The target is a MerR-like DNA binding protein from Chitinophagaceae: MPAELITVSEYCIHYHTDRAFIDALEQNGLITLTLVEEERFIPYDQLEELEWYSRLHRDLELNLEGIDVVRNLLQKIKSMQDHIRELEARLTQLRY

The starting binder is a nanobody of 112 residues: EVQLVESGGGLVQAGGSLRLSCVASGISFGPFFMAWYRQPPGNERDWVATILGDATKYADSVKGRFTVSRDNAKNTLYLQMNSLEPEDTATYYCWDWLNPIWGQGTLVTVSS

Predicted structure:
């Protein structure tokens, strides 16, 4: 159970974010909200990810489908970069 | 892990130019999907420009005046700022979309 939470309403005011966007992220499983006393809260450990989605939406004008595509492609790019770093390390060892 | 260090800010007169640099450490294959943001005094951090590979996108307020570029061998993202206006005064930050982190910022002051 997260010890620190922020209401969806408070987050939207502070970060100038549309509540409908937050609702869409939850409906599509991109974030998970915590329900306390019929109020929806955003756990603090999800705030970084939510900021990332919000910047993609607001600053790059991506809709939810675009955000999901970008997320998946970036995860694949990270995996490929990690694999290449591993291969480069093996090549350095072989030269000794 | 990933660290971003901005530099190149300073005091410049309106109409002048500056080139900002953002050196990224801990990344592979250079700056791939990164952005410049700026925070005017007493205001929120505003998006300025994004680079994705060789593709670029700019905020309307800077189109035609600012150019973002990268040097992958040096792990460095650049922002060339021309025809500077007093409203361009801000602390400029780089941002990594792949590893969502901020640099410490570099201050640009444009005097009229």
């Amino acid at each position: 159970m997260p010890a620190e939470l922020i209401t969806v309403s408070e987050y939207c005011i502070h970060y100038h974010t549309d509540r409908a966007f937050i609702d869409a992220l939850e409906q599509n499983g991109l974030i998970t909200l915590t329900l306390v006393e019929e109020e929806r809260f955003i756990p603090y450990d999800q705030l970084e990810e939510l900021e990332w989605y919000s910047r993609l939406h607001r600053d790059l004008e991506l809709n939810l489908e675009g955000i999901d595509v970008v997320r998946n492609l970036l995860q694949k790019i990270k995996s490929m970069q990690d694999h290449i770093r591993e291969l480069e390390a093996r090549l350095t060892q072989l030269r000794y | 892990e990933v660290q971003l260090v901005e530099s190149g800010g300073g005091l410049v007169q309106a109409g002048g130019s500056l080139r900002l640099s953002c050196v990224a450490s801990g990344i592979s294959f250079g700056p791939f999907f990164m952005a410049w943001y700026r925070q005017p005094p007493g205001n929120e951090r505003d998006w300025v420009a994004t680079i994705l590979g060789d593709a670029t996108k700019y905020a309307d307020s800077v189109k035609g005046r600012f150019t973002v570029s990268r040097d992958n061998a040096k792990n460095t993202l650049y922002l060339q700022m021309n025809s500077l206006e007093p409203e361009d005064t801000a602390t400029y930050y780089c941002w990594d979309w792949l590893n969502p982190i901020w640099g410490q910022g570099t201050l640009v002051t444009v005097s009229s």

The site is largely helical. Target residues W52, L56, L60, L74 and I77 offer a hydrophobic surface, accompanied by polar and charged residues such as E49, R55, D59, K78 and Q81. The nanobody meets it with its three variable loops (CDR1, CDR2 and CDR3) and part of its framework. Numbering is sequential along each chain and follows no antibody scheme.

Each design is made from, and compared with, the best one so far, called the template. All structures and outcomes here are computed predictions, not laboratory measurements.

The first design combines F29→I in CDR1 with L98→P in CDR3, and it ranks worse. In the template, binder F29 rests against target Q81 and I84, while binder L98 lies against target L74, I77 and K78. The variant cannot be placed reliably on the target. Proline may distort CDR3, but its effect cannot be separated from the loss of the ring at position 29.

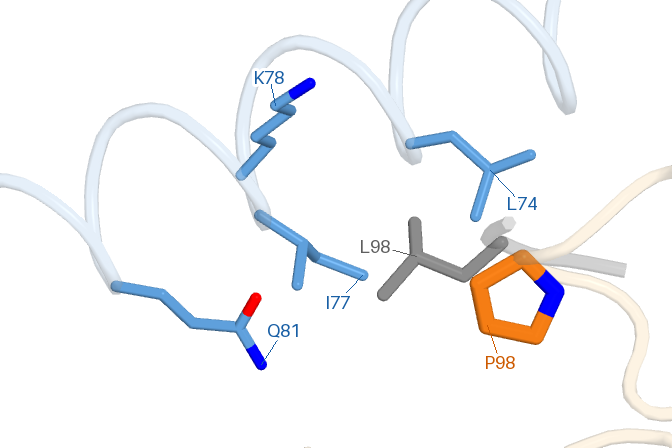
The L98→P change, with the old side chain in gray, the new one in orange, and target L74, I77, K78 and Q81 in blue. Each close-up shows one of several predicted models, with close polar atoms joined by dashes; only those that persist from model to model count as bonds in the text.

Made alone, F29→L is predicted to be tolerated, ranking about level with the template. Leucine still touches target Q81 but no longer reaches I84, and framework W47 loses contact with target L60. A smaller hydrophobic side chain thus seems adequate here, but it offers no gain, and F29 stays.

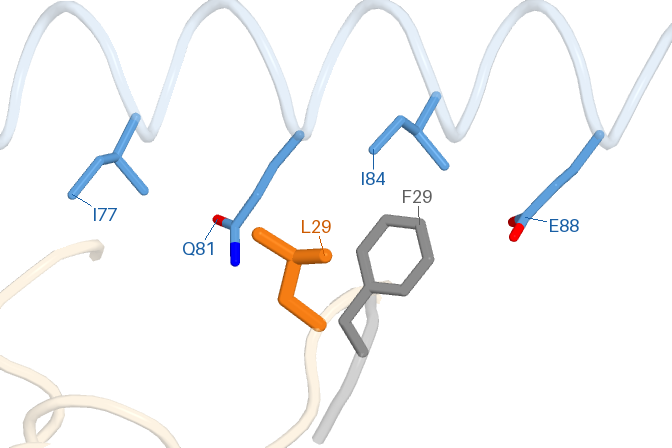
F29→L beside target I77, Q81, I84 and E88.

Changing two CDR3 neighbours, N99→S and P100→R, gives a design that ranks better. Binder N99 has a hydrogen bond to target K78, whereas serine makes no lasting contact. Arginine keeps proline's contact with target W52 and adds a salt bridge to E49. Its long side chain can lie against an aromatic ring while presenting a positive charge to a carboxylate, which plausibly explains the gain, although neither change is tested alone. Both enter the template.

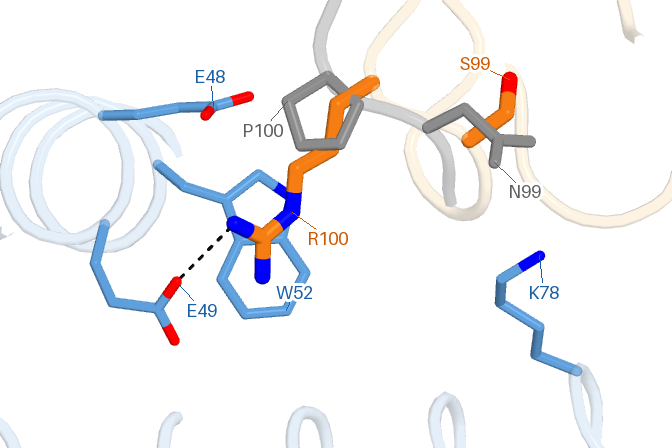
P100→R and N99→S with target E48, E49, W52 and K78.

L98→Q is predicted to be advantageous. In this template the binder's leucine touches only target L74. Glutamine preserves that contact and forms a hydrogen bond to target Q81, against which binder S28 now also settles. Position 98 appears to lie where the hydrophobic surface turns polar, so an amide can find a partner that leucine cannot use. Q98 is carried forward.

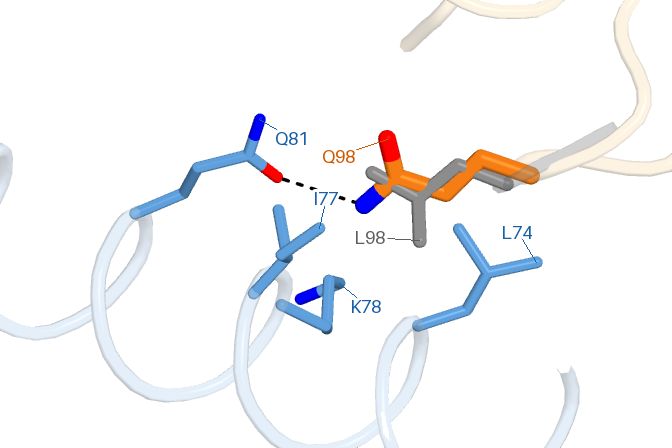
L98→Q among target L74, I77, K78 and Q81.

With F33→L in CDR1, the design ranks worse. The binder's phenylalanine spans target L60 and L74, but leucine reaches only L74. Binder S28 and Y37 also lose their packing against target Q81 and R55, respectively, though binder W97 gains packing against target W52. The ring's reach probably matters, and F33 is kept.

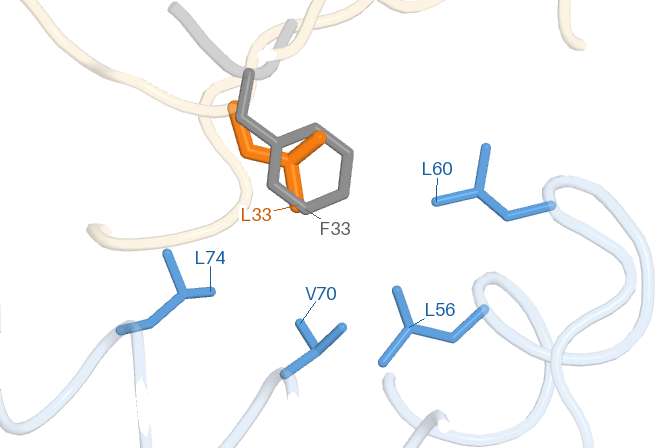
F33→L facing target L56, L60, V70 and L74.

The CDR3 pair W97→F and Q98→L is predicted to be damaging. Binder residue 97 keeps its backbone hydrogen bond to target W52 and its contacts with R55 and L56, while trading packing against L60 for packing against W52. Binder L98 touches target L74 and I77 but cannot hydrogen bond to Q81. Since this reverses an earlier gain, it is the likelier cause. Neither change is kept.

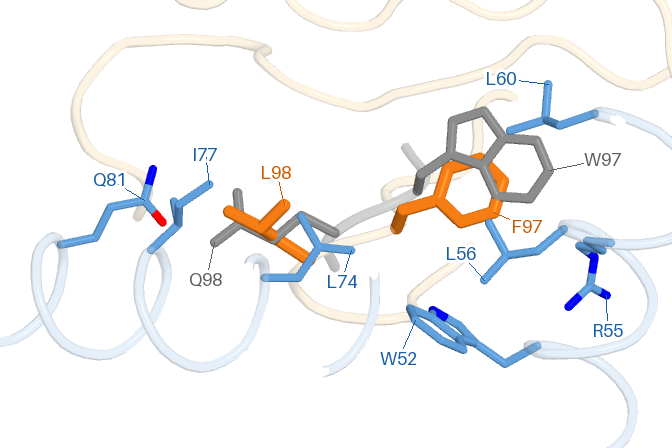
W97→F and Q98→L with target W52, R55, L56, L60, L74, I77 and Q81.

Three CDR1 changes, S28→R, F32→Y and F33→W, together rank far worse. In the template, binder S28 touches target Q81, binder F32 covers target L74 and I77, and binder F33 bridges target L60 and L74. No dependable arrangement of the new complex emerges. Every replacement is larger, so crowding is possible, but there are no contacts to confirm it.

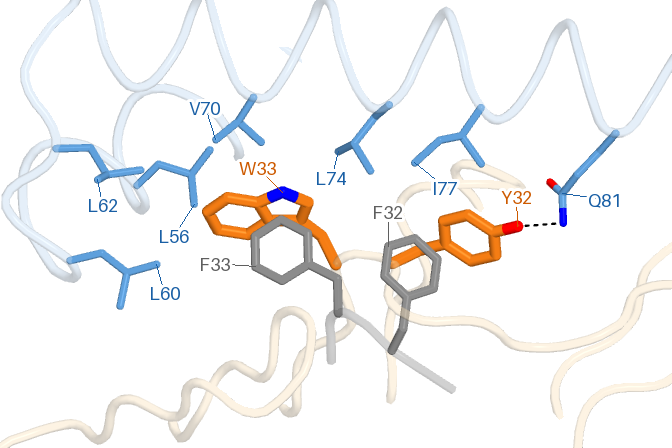
F33→W and F32→Y near target L56, L60, L74 and I77.

A design carrying W97→Y, Q98→L and R100→F is predicted to be severely damaging. Tyrosine keeps the backbone hydrogen bond to target W52 but leaves R55. Leucine stays on target L74 without the bond to Q81, and phenylalanine lies against target E48 and W52 without the salt bridge to E49. The loop still touches the target, which suggests that nonpolar contact is a poor substitute for these polar pairings.

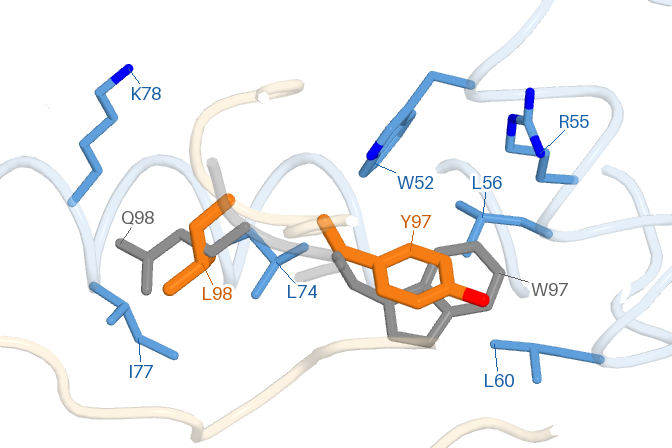
W97→Y and Q98→L alongside target W52, R55, L56, L60 and L74.

Combining S28→N with F33→Y ranks far worse. The binder's position becomes uncertain, so the fate of the contacts with target Q81, L60 and L74 is unknown. Tyrosine would bring a hydroxyl among the target's leucines, where it might be buried without a partner, but the change at binder position 28 may also contribute.

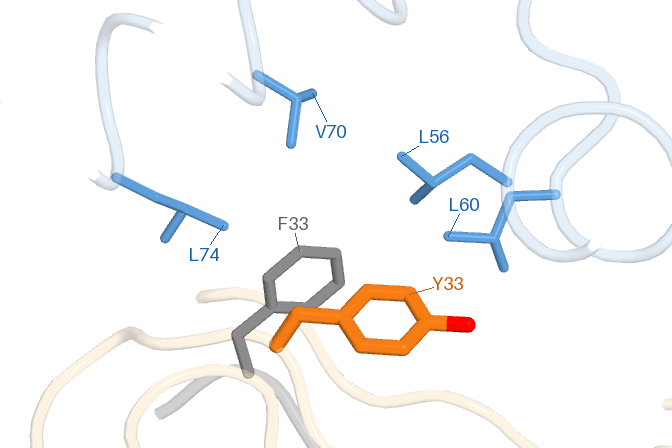
F33→Y, laid onto the template's pose, with target L56, L60, V70 and L74.

The next design changes each of the binder's loops, with G30→H, L52→V and W97→F, and ranks better. Binder positions 30 and 52 have no steady contact with the target before or after. F97 again gives up target L60 and packs against W52, R55 and L56. Elsewhere, binder F33 gains target L56 and binder F29 gains target R85, while binder S28 and Q98 lose their packing against target Q81 and L74, respectively.

The smaller ring at 97 may leave room for F33, since the same L56 contact appears in the earlier design with W97→F. That design lacks Q98, which may account for its different outcome. Indirect effects of H30 and V52 cannot be excluded, and all three changes enter the template.

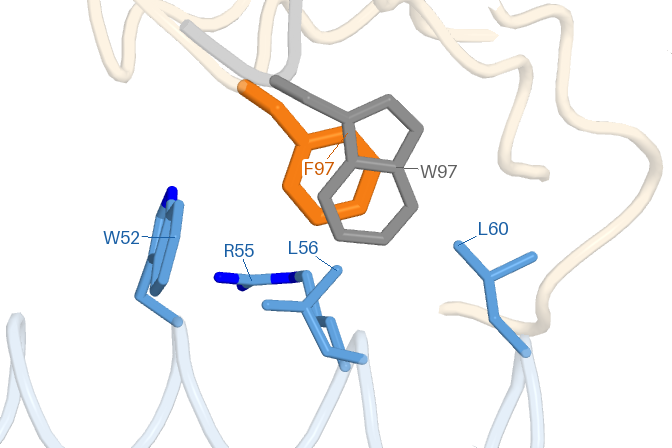
W97→F against target W52, R55, L56 and L60.

On this template, F97→Y, Q98→L and R100→G rank far worse. Tyrosine shifts its packing from target W52 and R55 toward L60, and binder F33 loses target L56. Leucine exchanges the hydrogen bond to target Q81 for contact with L74. Glycine, having no side chain, gives up target E49 and W52 and only grazes E48. Any of these losses could contribute.

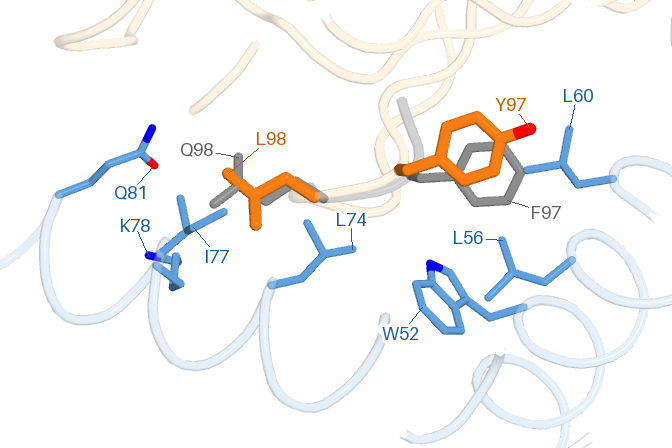
F97→Y and Q98→L with target W52, L56, L60, L74 and Q81.

The combination of F29→Y, F33→E and F97→H is predicted to be highly damaging. It replaces binder phenylalanines that together contact the target from W52 to R85, and it yields no trustworthy pose. Glutamate is a particular suspect, because burying a charge among target L56, L60 and L74 should be costly, but this design does not isolate it.

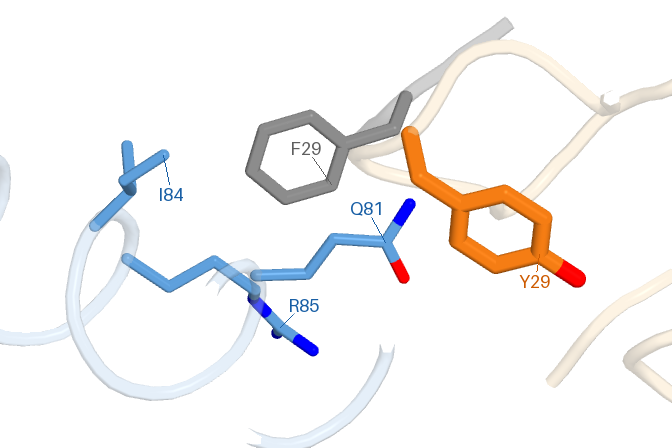
F29→Y, superimposed on the template's pose, beside target Q81, I84 and R85.

When the binder receives V52→L, Q98→L and R100→G, it ranks far worse. Its residue 52 remains out of steady contact. Leucine at 98 touches target L74 and I77 in place of the bond to Q81, and glycine loses target E49 and W52. Binder F97, although unchanged, also stops packing against target W52 and R55, so the residues at 98 and 100 may help to seat the rest of CDR3.

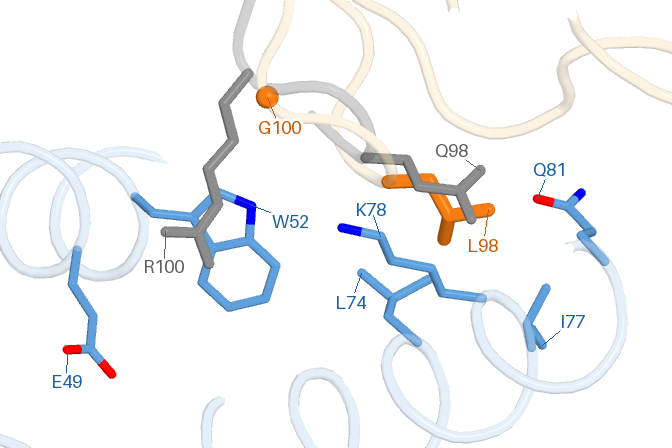
Q98→L and R100→G with target E49, W52, L74, I77 and Q81.

F32→M, K57→I and R100→N together are predicted to be very damaging. In the template, K57 of CDR2 hydrogen bonds to the backbone of target D59, lies along L60 and forms a salt bridge with E61. Isoleucine can supply neither polar interaction, asparagine lacks the charge that pairs with target E49, and methionine replaces the ring over target L74 and I77. These remain chemical arguments, because the variant has no reliable placement.

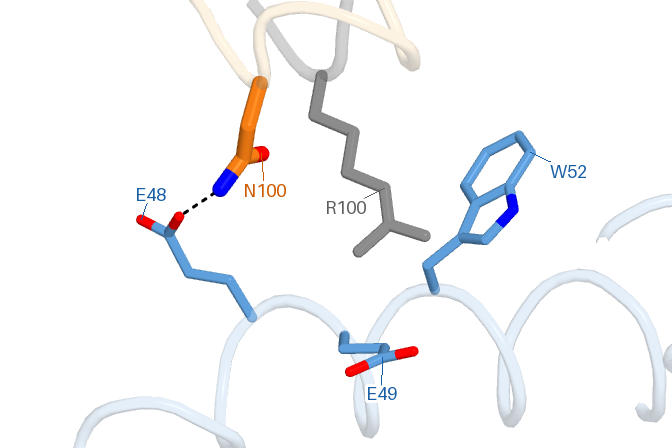
R100→N near target E48, E49 and W52.

Applied alone to the current template, F33→L ranks far worse. The binder's ring now touches target L56 as well as L60 and L74, and leucine again retains only L74. Binder F29 also loses target R85. The penalty is larger than before, perhaps because the ring now has more packing to lose.

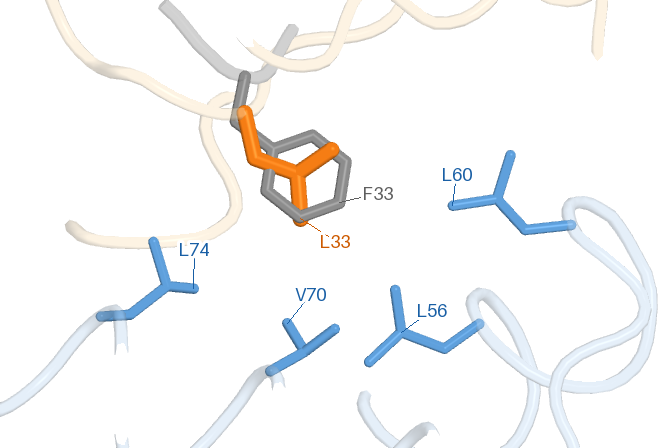
F33→L amid target L56, L60, V70 and L74.

S28→T is predicted to be tolerated, leaving the ranking essentially unchanged. The binder's serine now rests against target R85, and threonine does the same. The extra methyl group apparently neither clashes nor finds anything useful, so the template keeps serine.

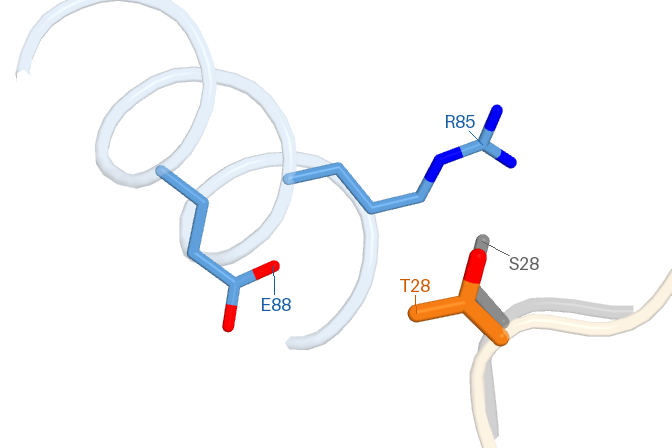
S28→T beside target R85 and E88.

A design with S28→G, Q98→L and R100→M ranks far worse. Glycine merely brushes target R85 and E88, and the neighbouring binder F29 loses target Q81, I84 and R85. Leucine again trades the bond to target Q81 for L74 and I77. Methionine is long enough to touch target E48 and W52 but has no charge for E49. Losses in both CDR1 and CDR3 probably add up.

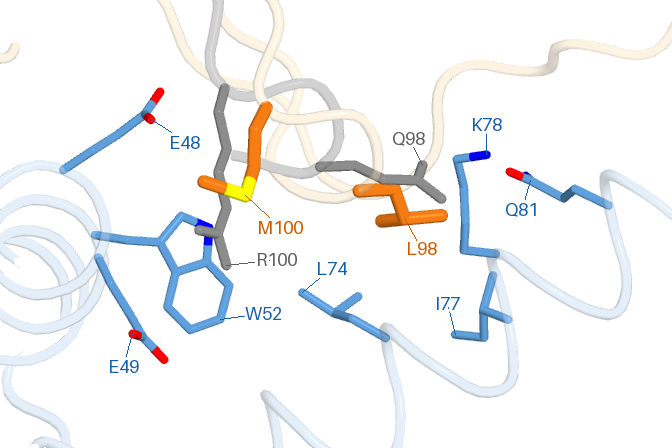
Q98→L and R100→M with target E48, E49, W52, L74, I77 and Q81.

Introducing F32→Y, F97→V and R100→H is predicted to be strongly damaging. Tyrosine comes away from target L74 and I77. Valine keeps the backbone hydrogen bond and packing with target W52 but seems too short to reach R55 and L56. Histidine touches and hydrogen bonds to target W52, yet the salt bridge to E49 is gone. The new bond evidently does not offset the combined losses.

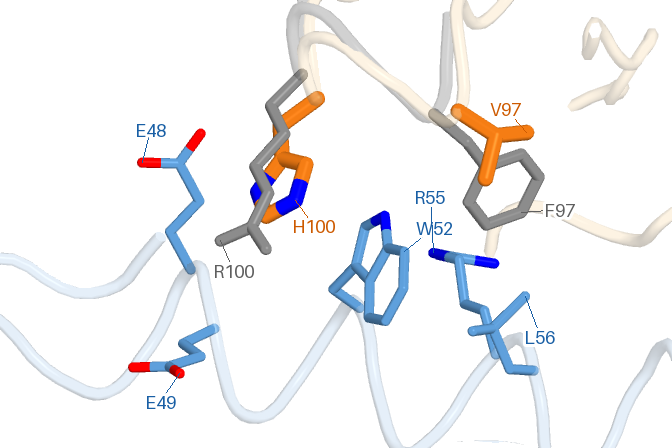
F97→V and R100→H near target E49, W52, R55 and L56.

The CDR1 pair F29→Y and F32→M ranks far worse. Tyrosine keeps target Q81 but loses I84 and R85, and methionine holds neither target L74 nor I77. Because binder position 29 accepts leucine in the starting design, suspicion falls on position 32. However, tyrosine is a different substitution in a different template, so it may share the blame.

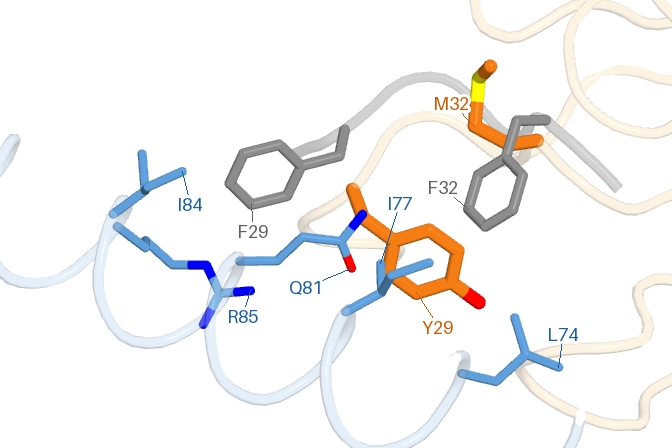
F29→Y and F32→M with target L74, I77, Q81, I84 and R85.

The best design overall is the template carrying G30→H, L52→V, W97→F, L98→Q, N99→S and P100→R. It ranks far better than the starting nanobody, and its interface is predicted with confidence.

Its sequence is: EVQLVESGGGLVQAGGSLRLSCVASGISFHPFFMAWYRQPPGNERDWVATIVGDATKYADSVKGRFTVSRDNAKNTLYLQMNSLEPEDTATYYCWDFQSRIWGQGTLVTVSS

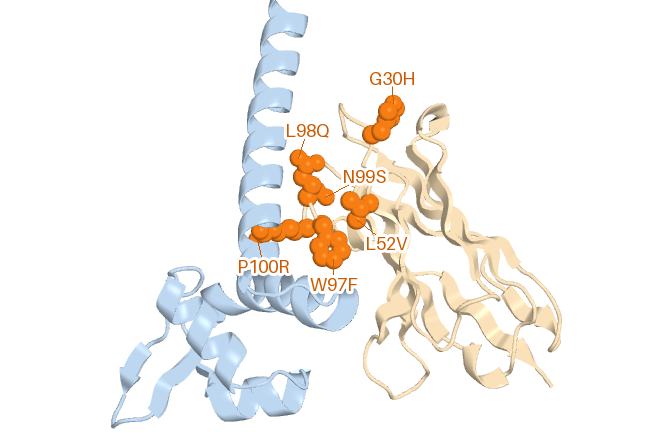
The whole final complex, with the target in pale blue, the binder in pale orange, and side chains that differ from the start as orange spheres.

For this target, the predictions favor an aromatic centre flanked by matched polar residues. Binder F33 covers target L56, L60 and L74, and it has the clearest support, since leucine alone ranks worse in two templates. Binder F32 covers target L74 and I77, and binder F97 meets target W52, R55 and L56, although the evidence for these rings comes from combined changes. Around them, binder Y37, W47, T50, K57, W95 and W102 contact the target between W52 and E61, but none is tested individually.

At the polar margins, the predictions favor glutamine at binder position 98, hydrogen bonded to target Q81, and arginine at position 100, lying against target W52 and paired with E49. Every design that restores leucine at 98 or replaces that arginine ranks lower, always in company with other changes. There is some latitude at binder position 28, which accepts threonine, and at 29, which accepts leucine in the starting design. The changes to avoid are those that shrink, enlarge or add polarity to the rings at binder positions 32 and 33, and those that give up the hydrogen bond at 98 or the salt bridge at 100 for nonpolar contact alone.